A phenylalanine on one of the target's helices marks this site, its ring surrounded by several side chains of the starting binder. The target is an SGNH hydrolase-type esterase domain-containing protein from Afipia clevelandensis, and the binder is a 66-residue minibinder. All structures and binding effects here are computed, so experiments might show otherwise.

Target sequence: MDQPPNSSASIYSFSPTFNAGVPSETSAGLHARTDAIVALKPKMAFVLTGVNDYPLGLTRQQTVDNILGIVRKFVAAGITVYVEGILPVGPGYPNYGGASVMNAEAAARNAMIKAALKNEPGGLYYEWGSSLVAADYMADQIHLVGSGFVKRFNAASALIVPIR

Starting binder: GRKYSIEEFEIVLKRLGQLVYFRIVSKKGYSDIMIYFGYDTEEEQNAMTEEVLREKILNAFEAASQ

Computed backbone of the complex, before any changes:
């Protein structure tokens, strides 16, 4: 890893930003946009979605079903796809029952996702979010700063060169 | 039913070589993903500048999501 991603690069965004007040997307939203990603023809995709599913009222089974749909689109296109486990929110996250509730839902959904992917052709799963510490989160306690992105990039990079 | 209006897209992009994270942002929300392109030749890798990537991503989302 020569250069970690830096969240300060987002401060230098290329136009007036839509950041504040922009609704976060669920696994259903990413599922709906997966065809655009497939059209880019990557060799591999690393899918992190679903942290907003509990807050926005999706059931645990809906999260699993949406992720399976995403996986199937990548597999059908010949793209190697890894599903990343839903990350914990930061310890100060104040909404939807707070960090303890949000993280319990993430863990429950991750367990179901992992189990579903064991039976899904081409479905691959990994978790890396246990490496996150408080300093990796933005003030909102859900989005990551540059140090968090470095950890995400490191986890994905290990899967690109898994065997010599 | 009501159709989605056409949205301005903004792309936030971070990369380490051919491993690319991007986030598409619009007034209705955002999506993000990390992908690995895996180009075999140095020419293909060098041609994939940040500006080229932004254009490819924008075109793909406009074509597929509209």
């Amino acid at each position: 890893m020569d250069q970690p991603p830096n969240s300060s690069a987002s401060i230098y965004s290329f136009s007036p930003t839509f950041n504040a007040g922009v609704p976060s997307e669920t696994s259903a939203g990413l599922h709906a946009r997966t065809d655009a990603i497939v059209a880019l023809k990557p060799k591999m995709a690393f899918v992190l979605t679903g942290v907003n599913d509990y807050p926005l009222g999706l059931t645990r089974q809906q999260t699993v079903d949406n992720i399976l749909g995403i996986v199937r689109k990548f597999v059908a296109a010949g793209i190697t796809v890894y599903v990343e486990g839903i990350l914990p929110v930061g310890p100060g996250y104040p909404n939807y029952g707070g960090a303890s509730v949000m993280n319990a839902e993430a863990a429950a959904r991750n367990a179901m996702i992992k189990a579903a992917l064991k039976n899904e052709p081409g479905g691959l799963y990994y978790e890396w979010g246990s490496s996150l510490v408080a300093a990796d989160y933005m003030a909102d306690q859900i989005h990551l700063v540059g140090s968090g992105f470095v950890k995400r990039f490191n986890a994905a990079s290990a899967l690109i060169v898994p065997i010599r | 039913g009501r159709k989605y209006s056409i949205e301005e897209f903004e792309i936030v992009l971070k990369r380490l070589g051919q491993l690319v994270y991007f986030r598409i942002v619009s007034k209705k929300g955002y999506s993000d993903i990390m992908i690995y392109f895996g180009y075999d030749t140095e020419e293909e890798q060098n041609a994939m500048t940040e500006e080229v990537l932004r254009e490819k991503i924008l075109n793909a989302f406009e074509a597929a999501s509209q």

That phenylalanine is target Phe153, contacted by binder Lys14, Leu16, Leu19, Tyr21 and Met34. Nearby, the binder's third strand makes backbone hydrogen bonds with target Lys43, Met44 and Phe46, and its second helix rests against target Ala36 and Leu40. Each variant is built from and compared with the current lead, initially this design.

## Variant 1

With I24Y, D32L and I57M, the predicted interaction suffers greatly, and no reliable pose emerges. Binder Ile57 packs on target Leu40 in the current lead, while strand residues Ile24 and Asp32 only graze the target. Any of the changes could be responsible.

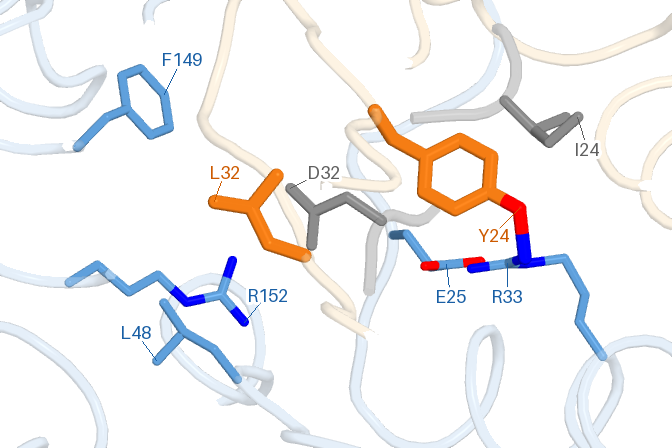
D32L and I24Y near target Arg33, Leu48 and Arg152, with old side chains gray, new ones orange and target residues blue. Throughout, dashed lines are the polar contacts of just the one model drawn; some don't hold up in repeat predictions, and the text doesn't count them.

## Variant 2

E10V, L16V and G29S sharply weaken predicted binding, leaving the binder's placement uncertain. Beforehand, binder Glu10 rests on target Phe18, Leu16 reaches from a loop to target Phe153, and Gly29 skims target Val22 and Pro23. The shorter valines may fail to reach those rings.

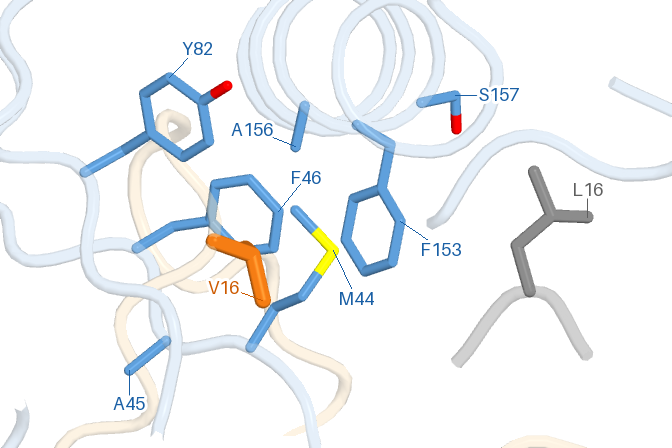
L16V, laid onto the earlier design's pose, with target Phe46, Phe153 and Ser157.

## Variant 3

The E10K, Y36F and G38T variant is expected to bind far less tightly than the current lead. No dependable pose shows why. It reverses a charge beside target Phe18, removes the hydroxyl from a ring lying on target Met44 and Ile160, and adds bulk near target Lys43.

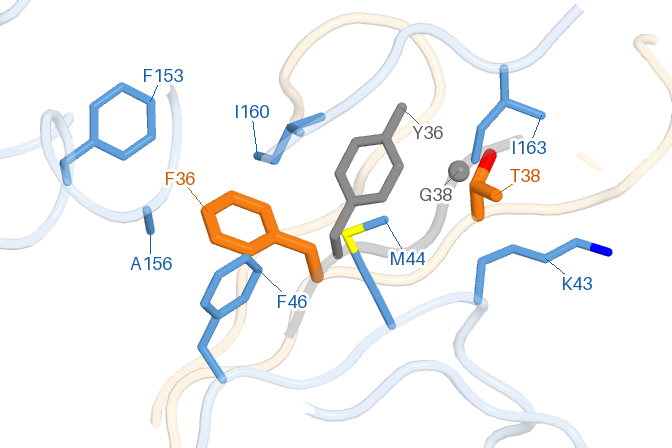
Y36F and G38T with target Lys43, Met44 and Ile160.

## Variant 4

Predicted affinity for R15F, Y21K and I24V is severely compromised, and the complex is unresolved. Binder Arg15 and Ile24 have only marginal contacts to lose, whereas Tyr21, on the second strand, lies against target Phe149 and Phe153. Placing a charged lysine against those rings is a plausible cost.

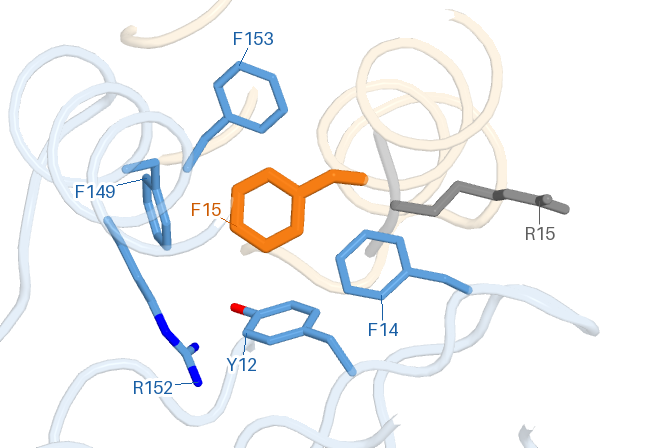
R15F with target Phe149, Arg152 and Phe153.

## Variant 5

The modelled interaction suffers badly with E10L, I33V and Y36V, which yield no trustworthy pose. In the current lead's third strand, Ile33 meets target Ile37 and Phe74, and Tyr36 covers target Met44 and Ile160. Valines suit strands but may underfill these hydrophobic patches.

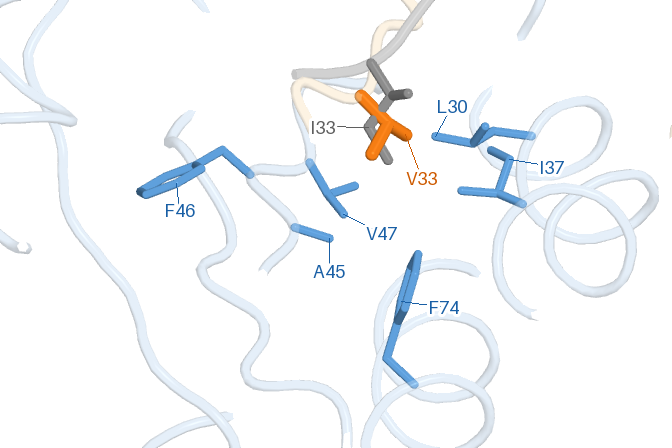
I33V with target Ile37, Val47 and Phe74.

## Variant 6

E10L, I24D and R54I greatly weaken computed binding, with no clear docking position. Binder Glu10, the partner of target Phe18, is again replaced, while helical Arg54 has no consistent target contact. Aspartate is a poor strand former, so at position 24 it could unsettle the binder's fold.

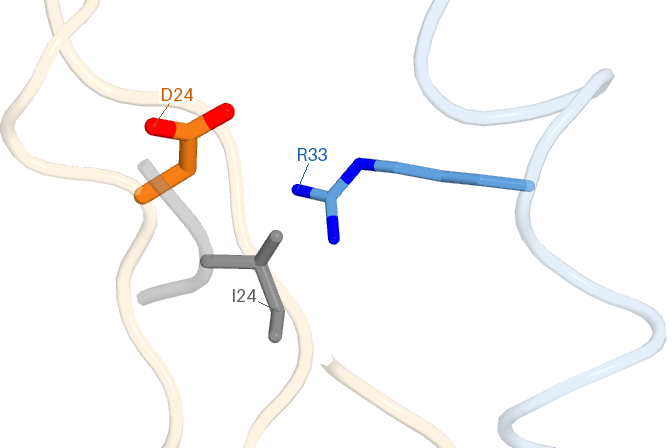
I24D with target Arg33.

## Variant 7

Taken as a whole, the K14N, M34I and Y36F variant is predicted to bind much less tightly. The pose shifts, although the backbone bonds at binder positions 34 and 36 survive. Asn14 loses lysine's contacts with target Phe149 and Phe153, and Ile34 also lets go of target Phe153. This suggests that strand pairing needs support from side-chain packing.

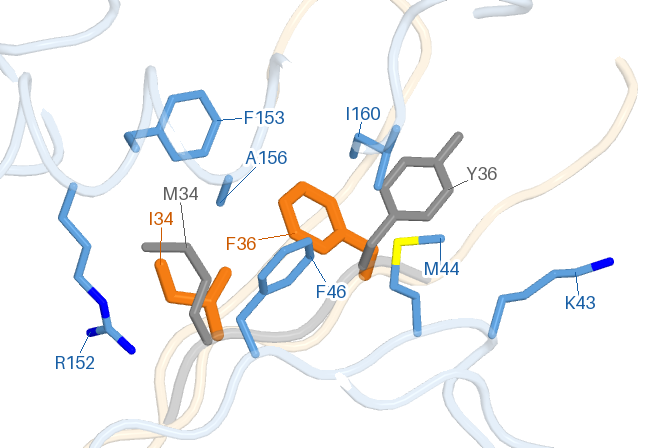
Y36F and M34I with target Met44, Phe46 and Phe153.

## Variant 8

For I35A, F37W and G38W, expected affinity is heavily compromised. Binder Ala35 keeps target Pro42 but loses target Ala45. Binder Trp37 trades a backbone bond with target Lys43 for contacts along Leu40 to Pro42, and binder Trp38 reaches target Lys43, Met44 and Ile163. The binder moves, pulling Lys14 and Leu19 off target phenylalanines, so the added bulk may displace more useful packing.

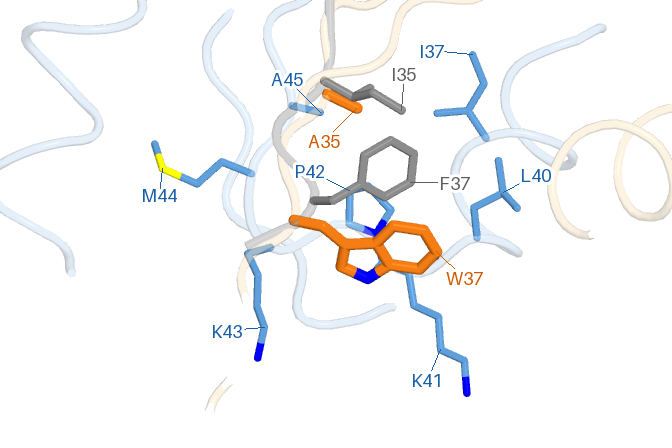
I35A and F37W with target Leu40, Lys41, Pro42 and Ala45.

## Variant 9

The predicted interaction suffers severely with V25M, Y36L and E50W, and the bound arrangement is uncertain. Binder Val25 originally sits against target Phe18 and Val22, while Glu50 has no stable partner on the target. Losing the Tyr36 ring may matter, but its effect is not isolated.

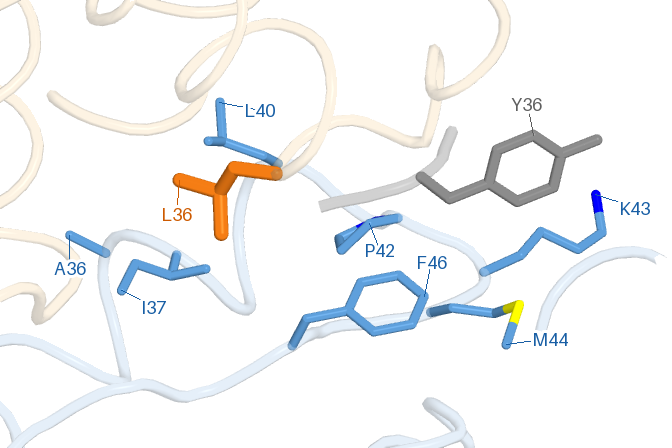
Y36L, laid onto the earlier design's pose, with target Lys43, Met44 and Phe46.

## Variant 10

E8N, V25K and A60L markedly weaken modelled binding and give no convincing pose. Binder Glu8 only brushes target Phe18. The likelier costs are a charge at position 25, facing nonpolar target Phe18 and Val22, and crowding where the binder's small Ala60 meets target Leu40.

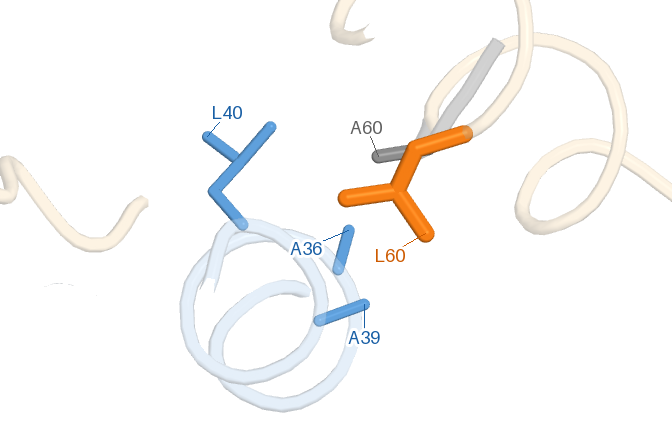
A60L, laid onto the earlier design's pose, with target Ala36, Ala39 and Leu40.

## Variant 11

The E10K, K27E and Y36F variant is expected to hold the target far less tightly. Binder Glu27 gains a backbone bond with target Val22, and Phe36 preserves the strand pairing. However, Lys10 loses target Phe18, and in the shifted pose binder Lys14 and Leu16 leave target Phe153. The gains apparently cannot offset the losses.

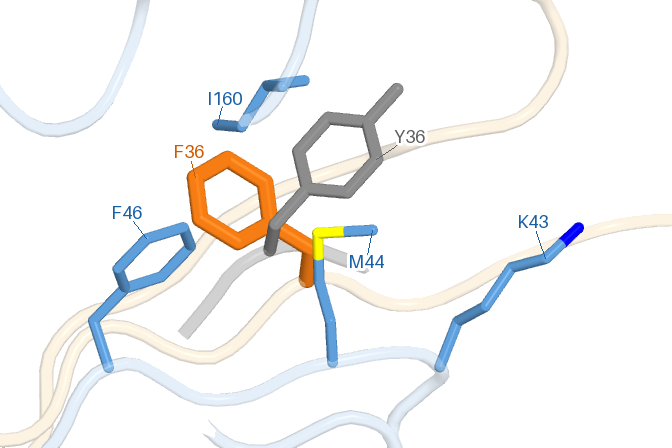
Y36F with target Lys43, Met44, Phe46 and Ile160.

## Variant 12

Computed affinity for E10K, L16Y and F61Y is strongly compromised. Binder Tyr16 stays on target Phe153 and hydrogen-bonds to Asn154 beside it, while binder Tyr61 bonds to target Arg33 but loses target Ile37. Binder Lys10 again disengages, and Phe37 loses its backbone bond to target Lys43. New hydrogen bonds may add little when they merely replace bonds to water.

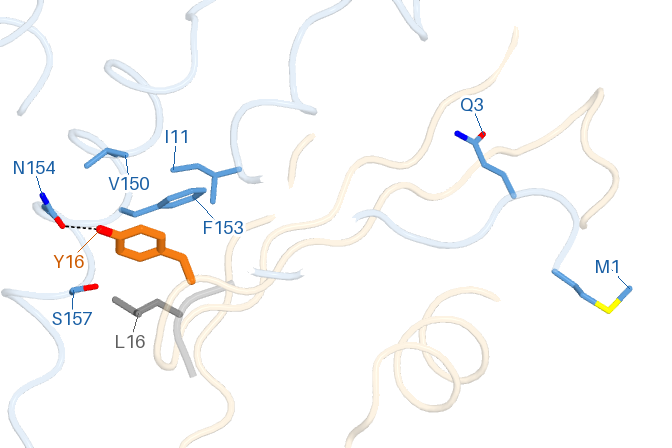
L16Y with target Phe153 and Asn154.

## Variant 13

With E8I, K14D and R15N, the predicted interaction benefits, and this variant becomes the current lead. Binder position 14 leaves target Phe149 and Phe153, its new carboxylate forming a salt bridge with target Arg164. Binder Ile8 has no steady contact, and Asn15 grazes target Asn6.

The pose shifts, bringing binder Glu7, Phe9 and Ser26 to target Thr17, Phe14 and Arg33 respectively, while binder Leu16 leaves target Phe153. The gain may owe as much to this repositioning as to the salt bridge.

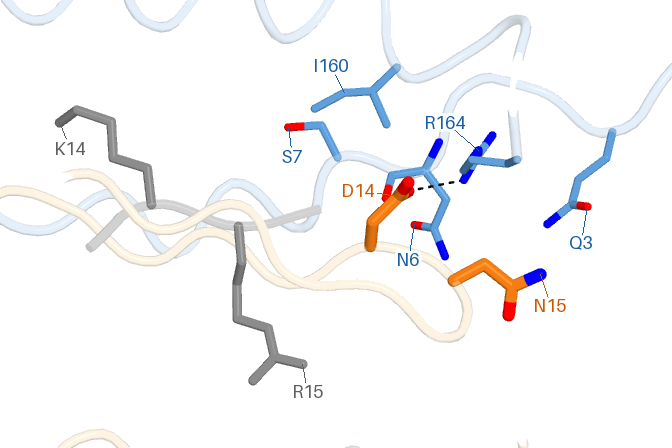
K14D and R15N, with the old binder laid onto the new pose, near target Asn6, Ile160 and Arg164.

## Variant 14

Y4F, I8E and G38A greatly weaken predicted binding. Without its hydroxyl, binder loop residue 4 loses a hydrogen bond to target Arg33. Binder Ala38 gains packing on target Lys43, and position 8 stays unengaged. The pose moves again, undoing the recent contacts with target Thr17 and Phe14, which may explain part of the drop.

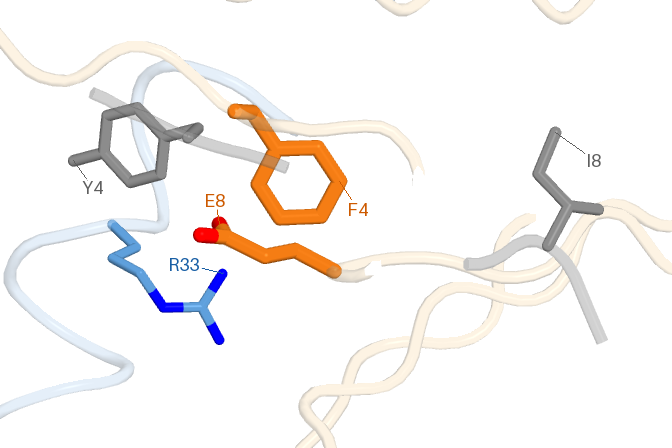
Y4F and I8E with target Arg33.

## Variant 15

The L13P, D14L and G38A variant is predicted to bind more tightly than the current lead, and replaces it. Binder Leu14 gives up the salt bridge to pack on target Ser157 and Ile160, a reasonable setting for a nonpolar side chain. Binder Pro13 makes no lasting contact, Ala38 meets target Lys43, and Ile8 now reaches target Phe14. G38A also appears in the preceding variant, so it does not guarantee a gain.

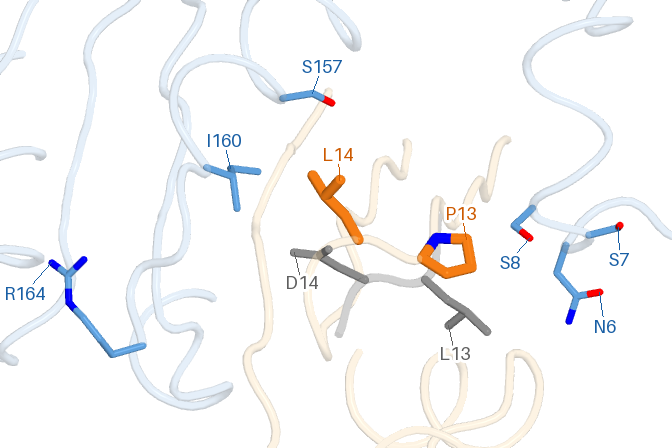
D14L and L13P with target Ser157, Ile160 and Arg164.

## Variant 16

Predicted affinity for N15Q, I35H and A60P is badly compromised, with no credible pose. In the current lead, Asn15 bonds to the backbone of target Ile160, Ile35 fits against target Pro42 and Ala45, and Ala60 touches target Leu40. Polar histidine may suit its nonpolar surroundings poorly, and proline may disrupt the binder's second helix.

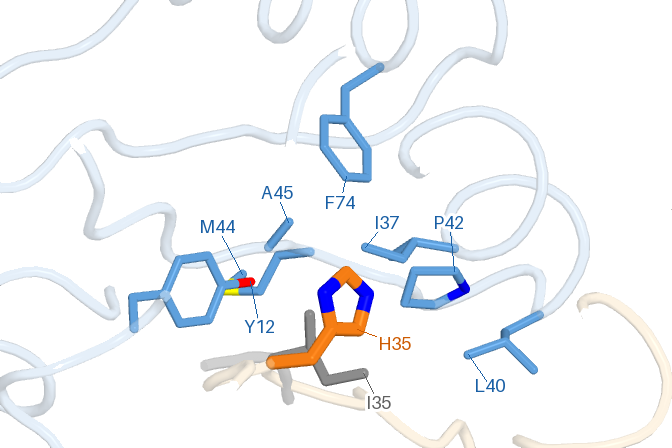
I35H with target Ile37, Pro42 and Ala45.

## What this target wants

Variant 15 is the best design overall, with a confidently modelled interface and better predicted binding than the start. It carries E8I, L13P, K14L, R15N and G38A.

Final binder: GRKYSIEIFEIVPLNLGQLVYFRIVSKKGYSDIMIYFAYDTEEEQNAMTEEVLREKILNAFEAASQ

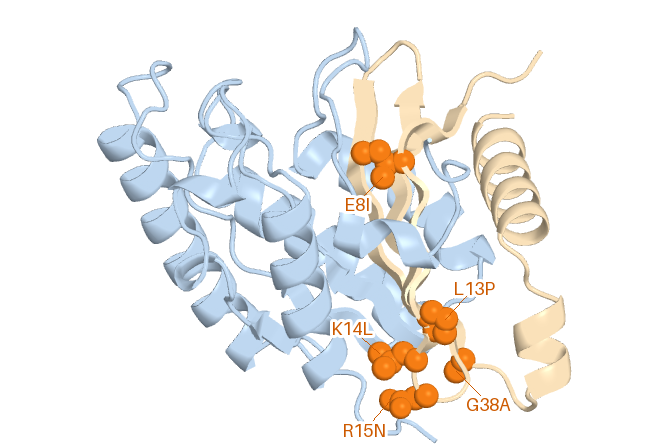
The final complex, with the target pale blue, the binder pale orange and side chains that differ from the start as orange spheres.

The predictions favor a binder strand paired with target Lys43, Met44 and Phe46, carrying substantial, largely nonpolar side chains: Ile33, Met34, Ile35 and Tyr36. Binder Val12, Leu19, Tyr21 and Met34 cover target Phe153 with aliphatic and aromatic surface, and Leu14 extends the packing to target Ile160. On the binder's second helix, hydrophobic Ile57 and Phe61 and small Ala60 and Ala64 fit along target Arg33, Ala36 and Leu40.

Polar groups complete the modelled interface. Binder Glu10 hydrogen-bonds to target Ser10 and the Ile11 backbone, binder Asn15 to the backbone of target Ile160, and binder Tyr30 and Ser31 to target His143 and Glu25 respectively.

The predictions argue against replacing binder Glu10, Ile24, Ile35 or Tyr36, placing lysine at hydrophobic positions 21 and 25, or putting bulk or proline at position 60. Each warning rests on changes made in combination, most of them in the starting pose. Overall, the predictions favor keeping the paired strand and its packing intact while adjusting the binder's first strand and the loop after it.